The target is a GNAT family N-acetyltransferase from Enterovibrio.

Target sequence: MHGKETATFQQITTESPLYAQALQLRYALFFEMHHLPFETVFDDLEATSQHFAFADHENILAYGRLSALSNGSMKISQMVVAQEVQQQGFGSMLLNRIVEHADHLGTKKIELNARIQAISMYEKAGFISVGNIYLSKSTQVEHIRMVRLLSCK

Starting binder sequence: SEEEDRRLRRAFYEFQRVFFRVANRAYREGIIDLEEYKELNRAFMEVYQAFMAEMRRRRRRRQ

Co-folded model of the target and the binder:
Amino acid sequence: MHGKETATFQQITTESPLYAQALQLRYALFFEMHHLPFETVFDDLEATSQHFAFADHENILAYGRLSALSNGSMKISQMVVAQEVQQQGFGSMLLNRIVEHADHLGTKKIELNARIQAISMYEKAGFISVGNIYLSKSTQVEHIRMVRLLSCK
Amino acid sequence: SEEEDRRLRRAFYEFQRVFFRVANRAYREGIIDLEEYKELNRAFMEVYQAFMAEMRRRRRRRQ
């Protein structure tokens, strides 16, 4: 409760101490338990992506990444919440702020690949599941593609 | 000392700033490929982990 009032939403650059914390958090929560090497965190979108965090002073609480795709839509990826503050709404708060940012940039469509246990959070934010459940090639964890349209045609 | 620790943190974050600026630009411009980019970023994180461990050790020694 008190942490939510002191936490701030920030767009961060790779210069920020929060970015290094985000890299560590992403590895710990997505890849470490599967015994994958640290470089698995990085993909071909990292160098051109925008980075967002909720933080309390200089301690990261949640992270999300927004990337422009070649088809003009945007992709949210690598959404993580620090273990000690999970189930307190930081993921959904960060998600809503990233969607607002993408909407301000004029994008018409946001997509993401959701872990099955996160589907309801994305649905509450207006995302809709598309296609079939599949296994991530690197982690073998179940995912489904989800999309949100920011304007009606 | 706390002042020395602040200097070490400042030096590390100056390194971080230059590292990512160069690595990300090199990848975007095609000077290095994805595998090289991943290797560079892995190396950064190993240094970061060592740095954070040293800073925790220095804090404990002051107590």

All structures and effects described here come from computation, not from experiment.

## Step 1

Q: How do R17S, Y37A and M45A in the binder change binding?

A: They are predicted to erode it severely. Originally, binder R17 lies against target E15, Y37 against target E46 and A47, and M45 against target L23, Q24 and F38. The variant has no reliable pose, perhaps because such short side chains cannot reach those partners. The starting sequence remains the working design.

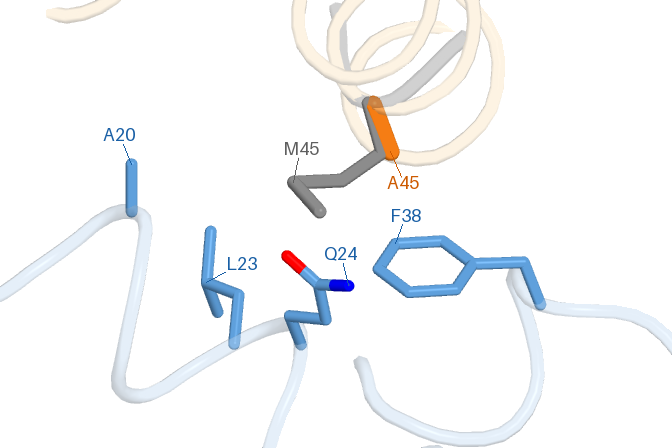
M45A, overlaid on the earlier pose, with the old side chain gray, the new one orange, and target A20, L23, Q24 and F38 blue. Here and below, any dashes link polar atoms that lie close in one sampled model; a bond that most other predictions lack is treated as absent in the text.

## Step 2

Q: Is it true that F20Y, F44L and M45F would leave binding unaffected?

A: No, predicted binding drops sharply, and the substitutions are discarded. Binder F20 originally meets target T14 and Y19, while F44 meets target A20. The variant adds a hydroxyl at 20, removes a ring at 44 and adds one at 45. It cannot be placed with confidence, so the cause is unresolved.

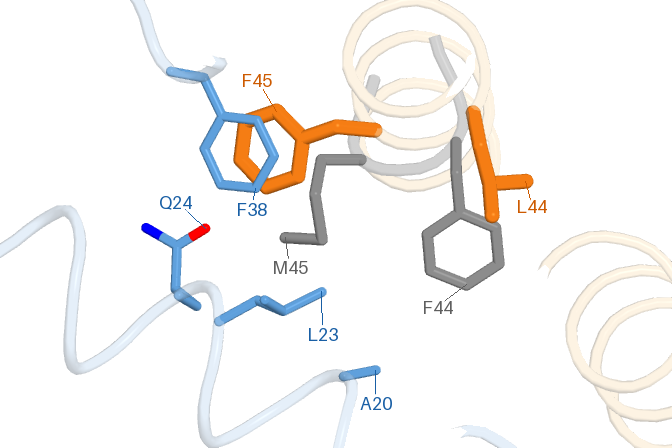
M45F and F44L beside target A20, L23, Q24 and F38.

## Step 3

Q: Is the Y37N, N41V variant worth synthesizing for tighter binding?

A: No, it is predicted to bind far worse. It removes the binder ring resting on target E46 and A47 and puts a branched, nonpolar side chain where binder N41 touches target F42. Either change could explain why no dependable pose emerges.

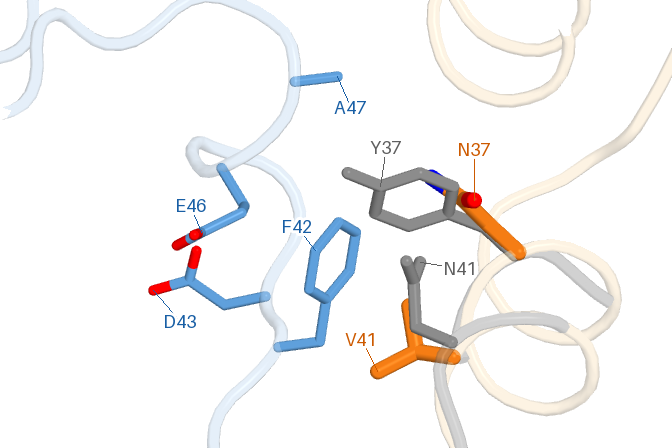
Y37N and N41V beside target F42, D43, E46 and A47.

## Step 4

Q: Briefly, what do Q16R, Y37V and Y48D do to binding?

A: They greatly weaken predicted binding, leaving the pose uncertain. Binder Q16 hydrogen-bonds to the backbone of target T14 and S16, a geometry the longer arginine may not reproduce. Both tyrosine rings also go, and aspartate brings a charge to a position that faces nonpolar target A20.

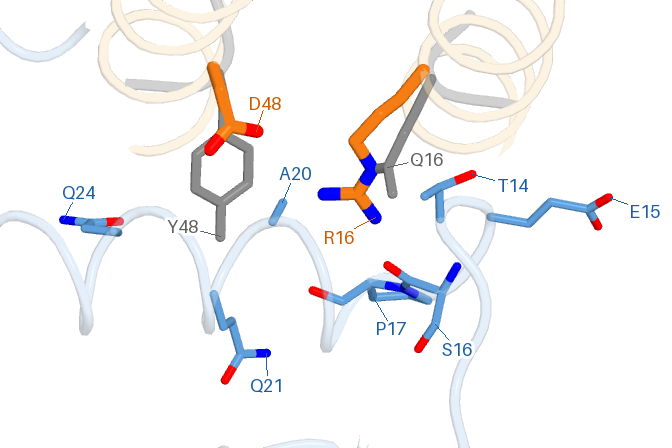
Q16R and Y48D, overlaid on the earlier pose, near target T14, S16, P17 and A20.

## Step 5

Q: Would binding be unaffected by R17H, R28F and Y48H?

A: No, it is expected to fall steeply. Binder R28 contacts target A47 and T48 and hydrogen-bonds to the A47 backbone, a bond phenylalanine's side chain cannot make. The histidines also shorten the side chains facing target E15 and A20. Without a trustworthy pose, these remain possible explanations only.

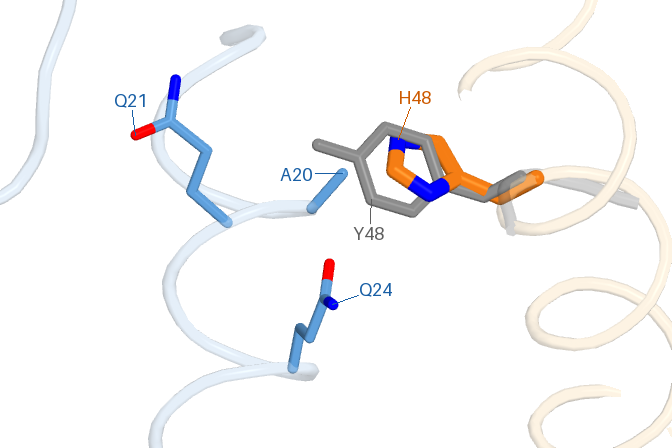
Y48H, overlaid on the earlier pose, near target A20, Q21 and Q24.

## Step 6

Q: If the goal is tighter binding, is Y13L with M45F worth making?

A: Yes, likely so: predicted binding improves, and both substitutions enter the working design. Binder L13 keeps the contact with target P17, and F45 keeps those with target L23, Q24 and F38. A rigid ring may fill that largely nonpolar patch better than methionine. However, M45F also appears in the much poorer step 2 variant, and neither substitution can be credited alone.

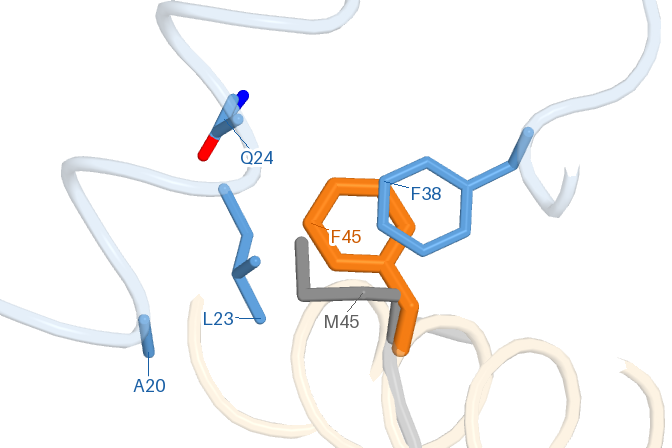
M45F beside target A20, L23, Q24 and F38.

## Step 7

Q: How does binding respond to Y48F, M52E and R60A?

A: It erodes badly in the prediction, so none is kept. Binder F48 still meets target A20 and now reaches target Q24, while positions 52 and 60 make no consistent target contact before or after. The contacts do not explain this loss.

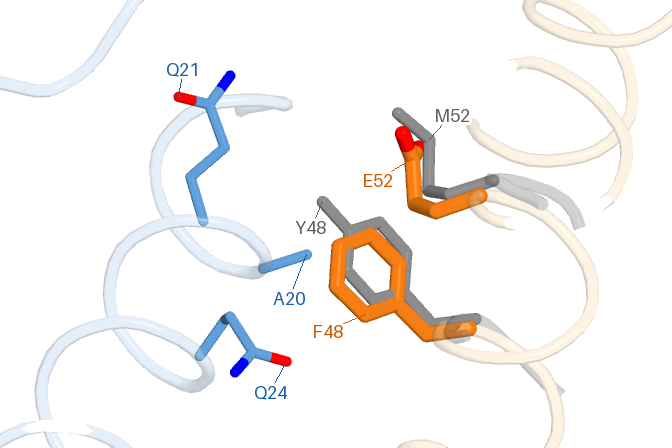
Y48F and M52E with target A20, Q21 and Q24.

## Step 8

Q: Is it true that Y37R and Y48F would leave binding as it is?

A: No, computed binding drops heavily, with no convincing pose. In the working design, binder Y37 rests on target F42, E46 and A47. Flexible arginine may replace that flat ring poorly despite the acidic neighborhood, though the hydroxyl lost at binder 48, facing target A20, could also matter.

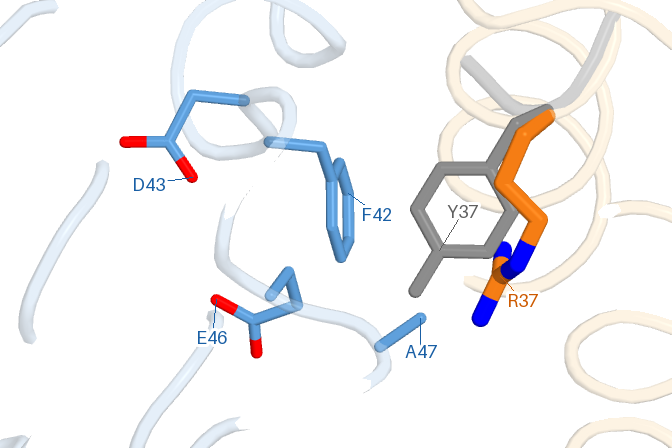
Y37R, overlaid on the earlier pose, near target F42, D43, E46 and A47.

## Step 9

Q: Does the R17F, F20L, R28Q variant merit synthesis as a tighter binder?

A: No, it is expected to bind much worse, and its placement is unclear. It removes a positive charge beside target E15, the ring against target T14 and Y19, and the arginine bonded to target A47's backbone. Losing two arginines may be costly against this acidic surface.

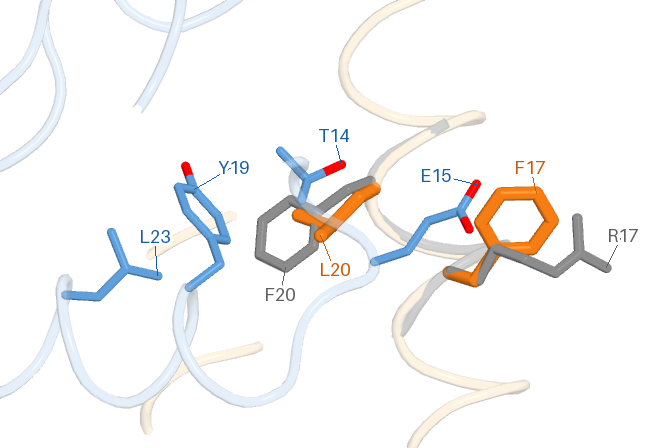
F20L and R17F, overlaid on the earlier pose, near target T14, E15, Y19 and L23.

## Step 10

Q: How do L13A, L34V and Y48F affect binding?

A: They cut predicted binding substantially. Binder A13 loses the steady contact with target P17. Where binder L34 sits against target D43, valine only grazes D43 and D44. Binder F48 retains target A20. The shorter side chains probably loosen the fit, although Y48F may contribute.

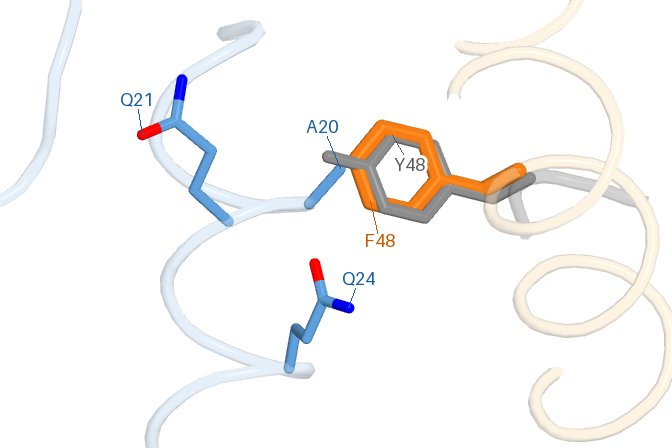
Y48F beside target A20, Q21 and Q24.

## Step 11

Q: Would R17Q, F20N and Y48M leave binding unchanged?

A: No, modelled binding falls a long way, and no reliable pose is found. Small, polar asparagine seems ill suited to covering target T14 and Y19 as binder F20 does. The charge beside target E15 and the ring on target A20 disappear too.

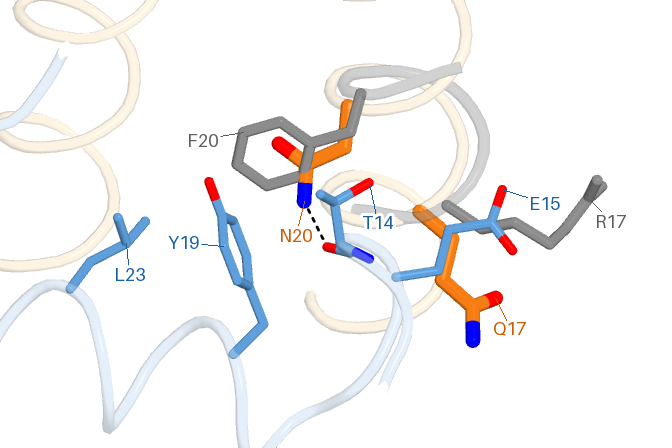
F20N and R17Q beside target T14, E15, Y19 and L23.

## Step 12

Q: Is F45R with Y48F worth synthesizing for higher affinity?

A: No, predicted affinity is far lower and the pose is doubtful. Arginine puts a charge where binder F45 meets target L23, Q24 and F38, plausibly a poor match for the two hydrophobic residues. Y48F, facing target A20, again accompanies a loss without being isolated.

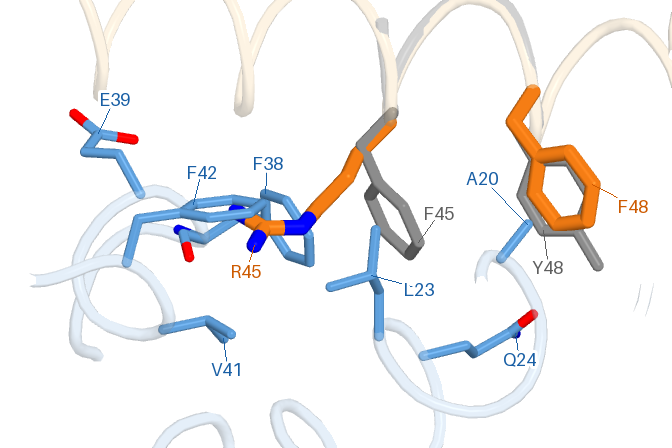
F45R and Y48F, overlaid on the earlier pose, near target A20, L23, Q24 and F38.

## Step 13

Q: What happens to binding with F20M, V47A and F51Y?

A: Predicted binding rises, and all three join the working design. Binder M20 keeps target T14 and Y19, while binder positions 47 and 51 have no lasting target contact either way. Elsewhere, binder N24 gains a hydrogen bond to target T14, and F44 picks up target A20 and L23. Flexible methionine may let the helices settle closer, but the other substitutions could share the credit.

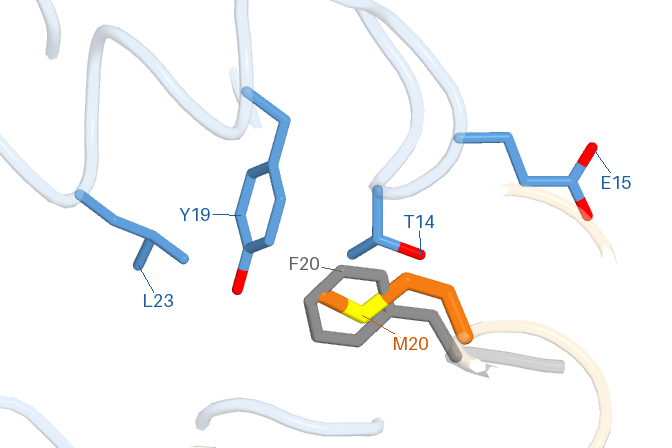
F20M beside target T14, E15, Y19 and L23.

## Step 14

Q: Is it true that L13E, R28E and L34M would make no difference to binding?

A: No, binding is predicted to drop, so the working design stands. Binder E13 still meets target P17, but E28 loses target A47 and T48, hydrogen bond included, and M34 keeps target D44 but not D43. Binder F45 gains target Y27, yet binder N24, Y27 and Y37 lose target A47, D44 and E46, respectively. The acidic target loop may repel the added negative charge.

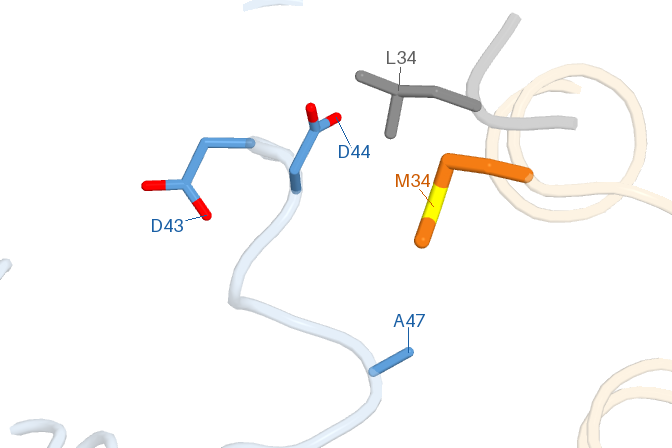
L34M beside target D43, D44 and A47.

## Step 15

Q: For tighter binding, is the R17H, R21G, Y37E variant worth making?

A: No, it is predicted to bind far more weakly, with no settled pose. Binder R17 contacts target E15, which R21 only brushes. Both arginines go, glycine may destabilize the first helix, and glutamate replaces the ring on target E46 with a potentially repulsive charge.

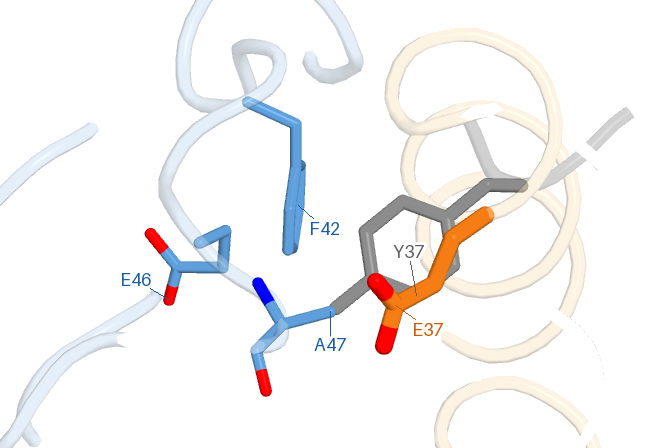
Y37E, overlaid on the earlier pose, near target F42, E46 and A47.

## Step 16

Q: How do L13H, K38R and F45H alter binding?

A: They strongly erode predicted binding. Binder H13 keeps target P17, and R38 adds backbone hydrogen bonds to lysine's partners, target E39 and F42. Binder H45 hydrogen-bonds to target Q24 and keeps F38 but loses L23. Binder Y37 and Y48 gain target F42 and Q24, while binder L34 and F44 lose target D44 and L23. The new hydrogen bonds apparently fail to offset lost hydrophobic packing.

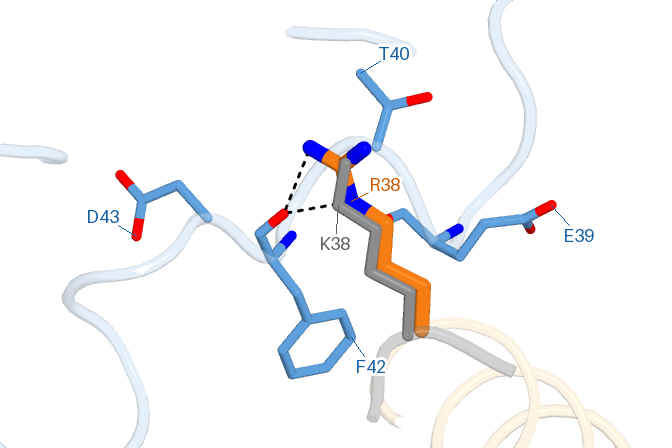
K38R beside target E39, T40, F42 and D43.

## Step 17

Q: Would binding stay the same with N24I, N41Q and R42V?

A: No, a large drop is predicted. Binder I24 touches target T14 but loses the hydrogen bond and the contact with target A47. Binder Q41 keeps target F42, and V42 touches target E39 without the salt bridge. Binder Y27, R28 and L34 also lose target D44, T48 and D43, suggesting that the two polar links help seat the binder.

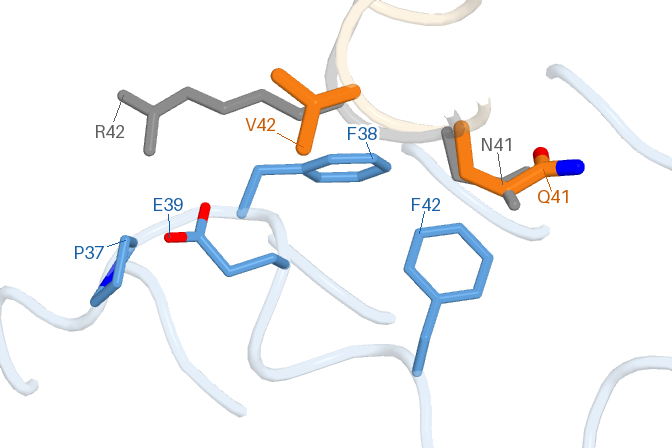
R42V and N41Q beside target P37, F38, E39 and F42.

## The final design

The best design comes from step 13. It carries Y13L, F20M, M45F, V47A and F51Y and is predicted to bind far better than the start, with a confidently modelled interface.

Final sequence: SEEEDRRLRRAFLEFQRVFMRVANRAYREGIIDLEEYKELNRAFFEAYQAYMAEMRRRRRRRQ

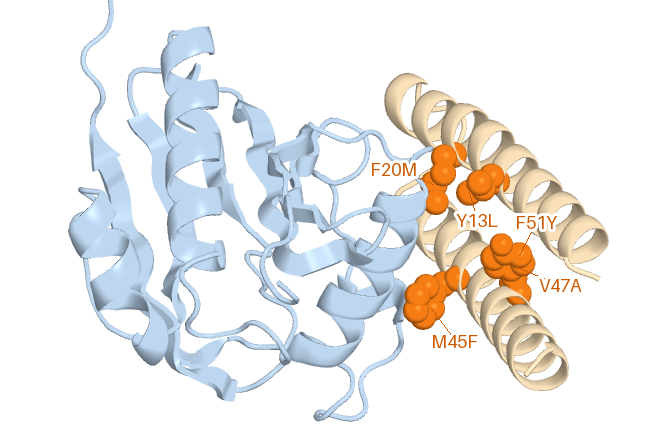
The final complex, with the target pale blue, the binder pale orange and side chains that differ from the start as orange spheres.

## What this target wants

Because substitutions come in groups, preferences at single positions are inferences. The predictions favor sizeable nonpolar binder side chains at 13 (leucine on target P17), 20 (methionine on target T14 and Y19), and 44 and 45 (phenylalanines covering target A20, L23 and F38). They also favor keeping binder L34 and Y37 along the target's acidic loop, and Y48 on target A20.

Around these, they favor hydrogen bonds from binder Q16, N24 and R28 to target T14, S16 and A47, with binder R17 and R42 facing target E15 and E39. They disfavor trimming contact residues to small side chains, placing acids near the acidic loop, putting polar residues at binder 20 or 45, and trading hydrophobic packing for extra hydrogen bonds.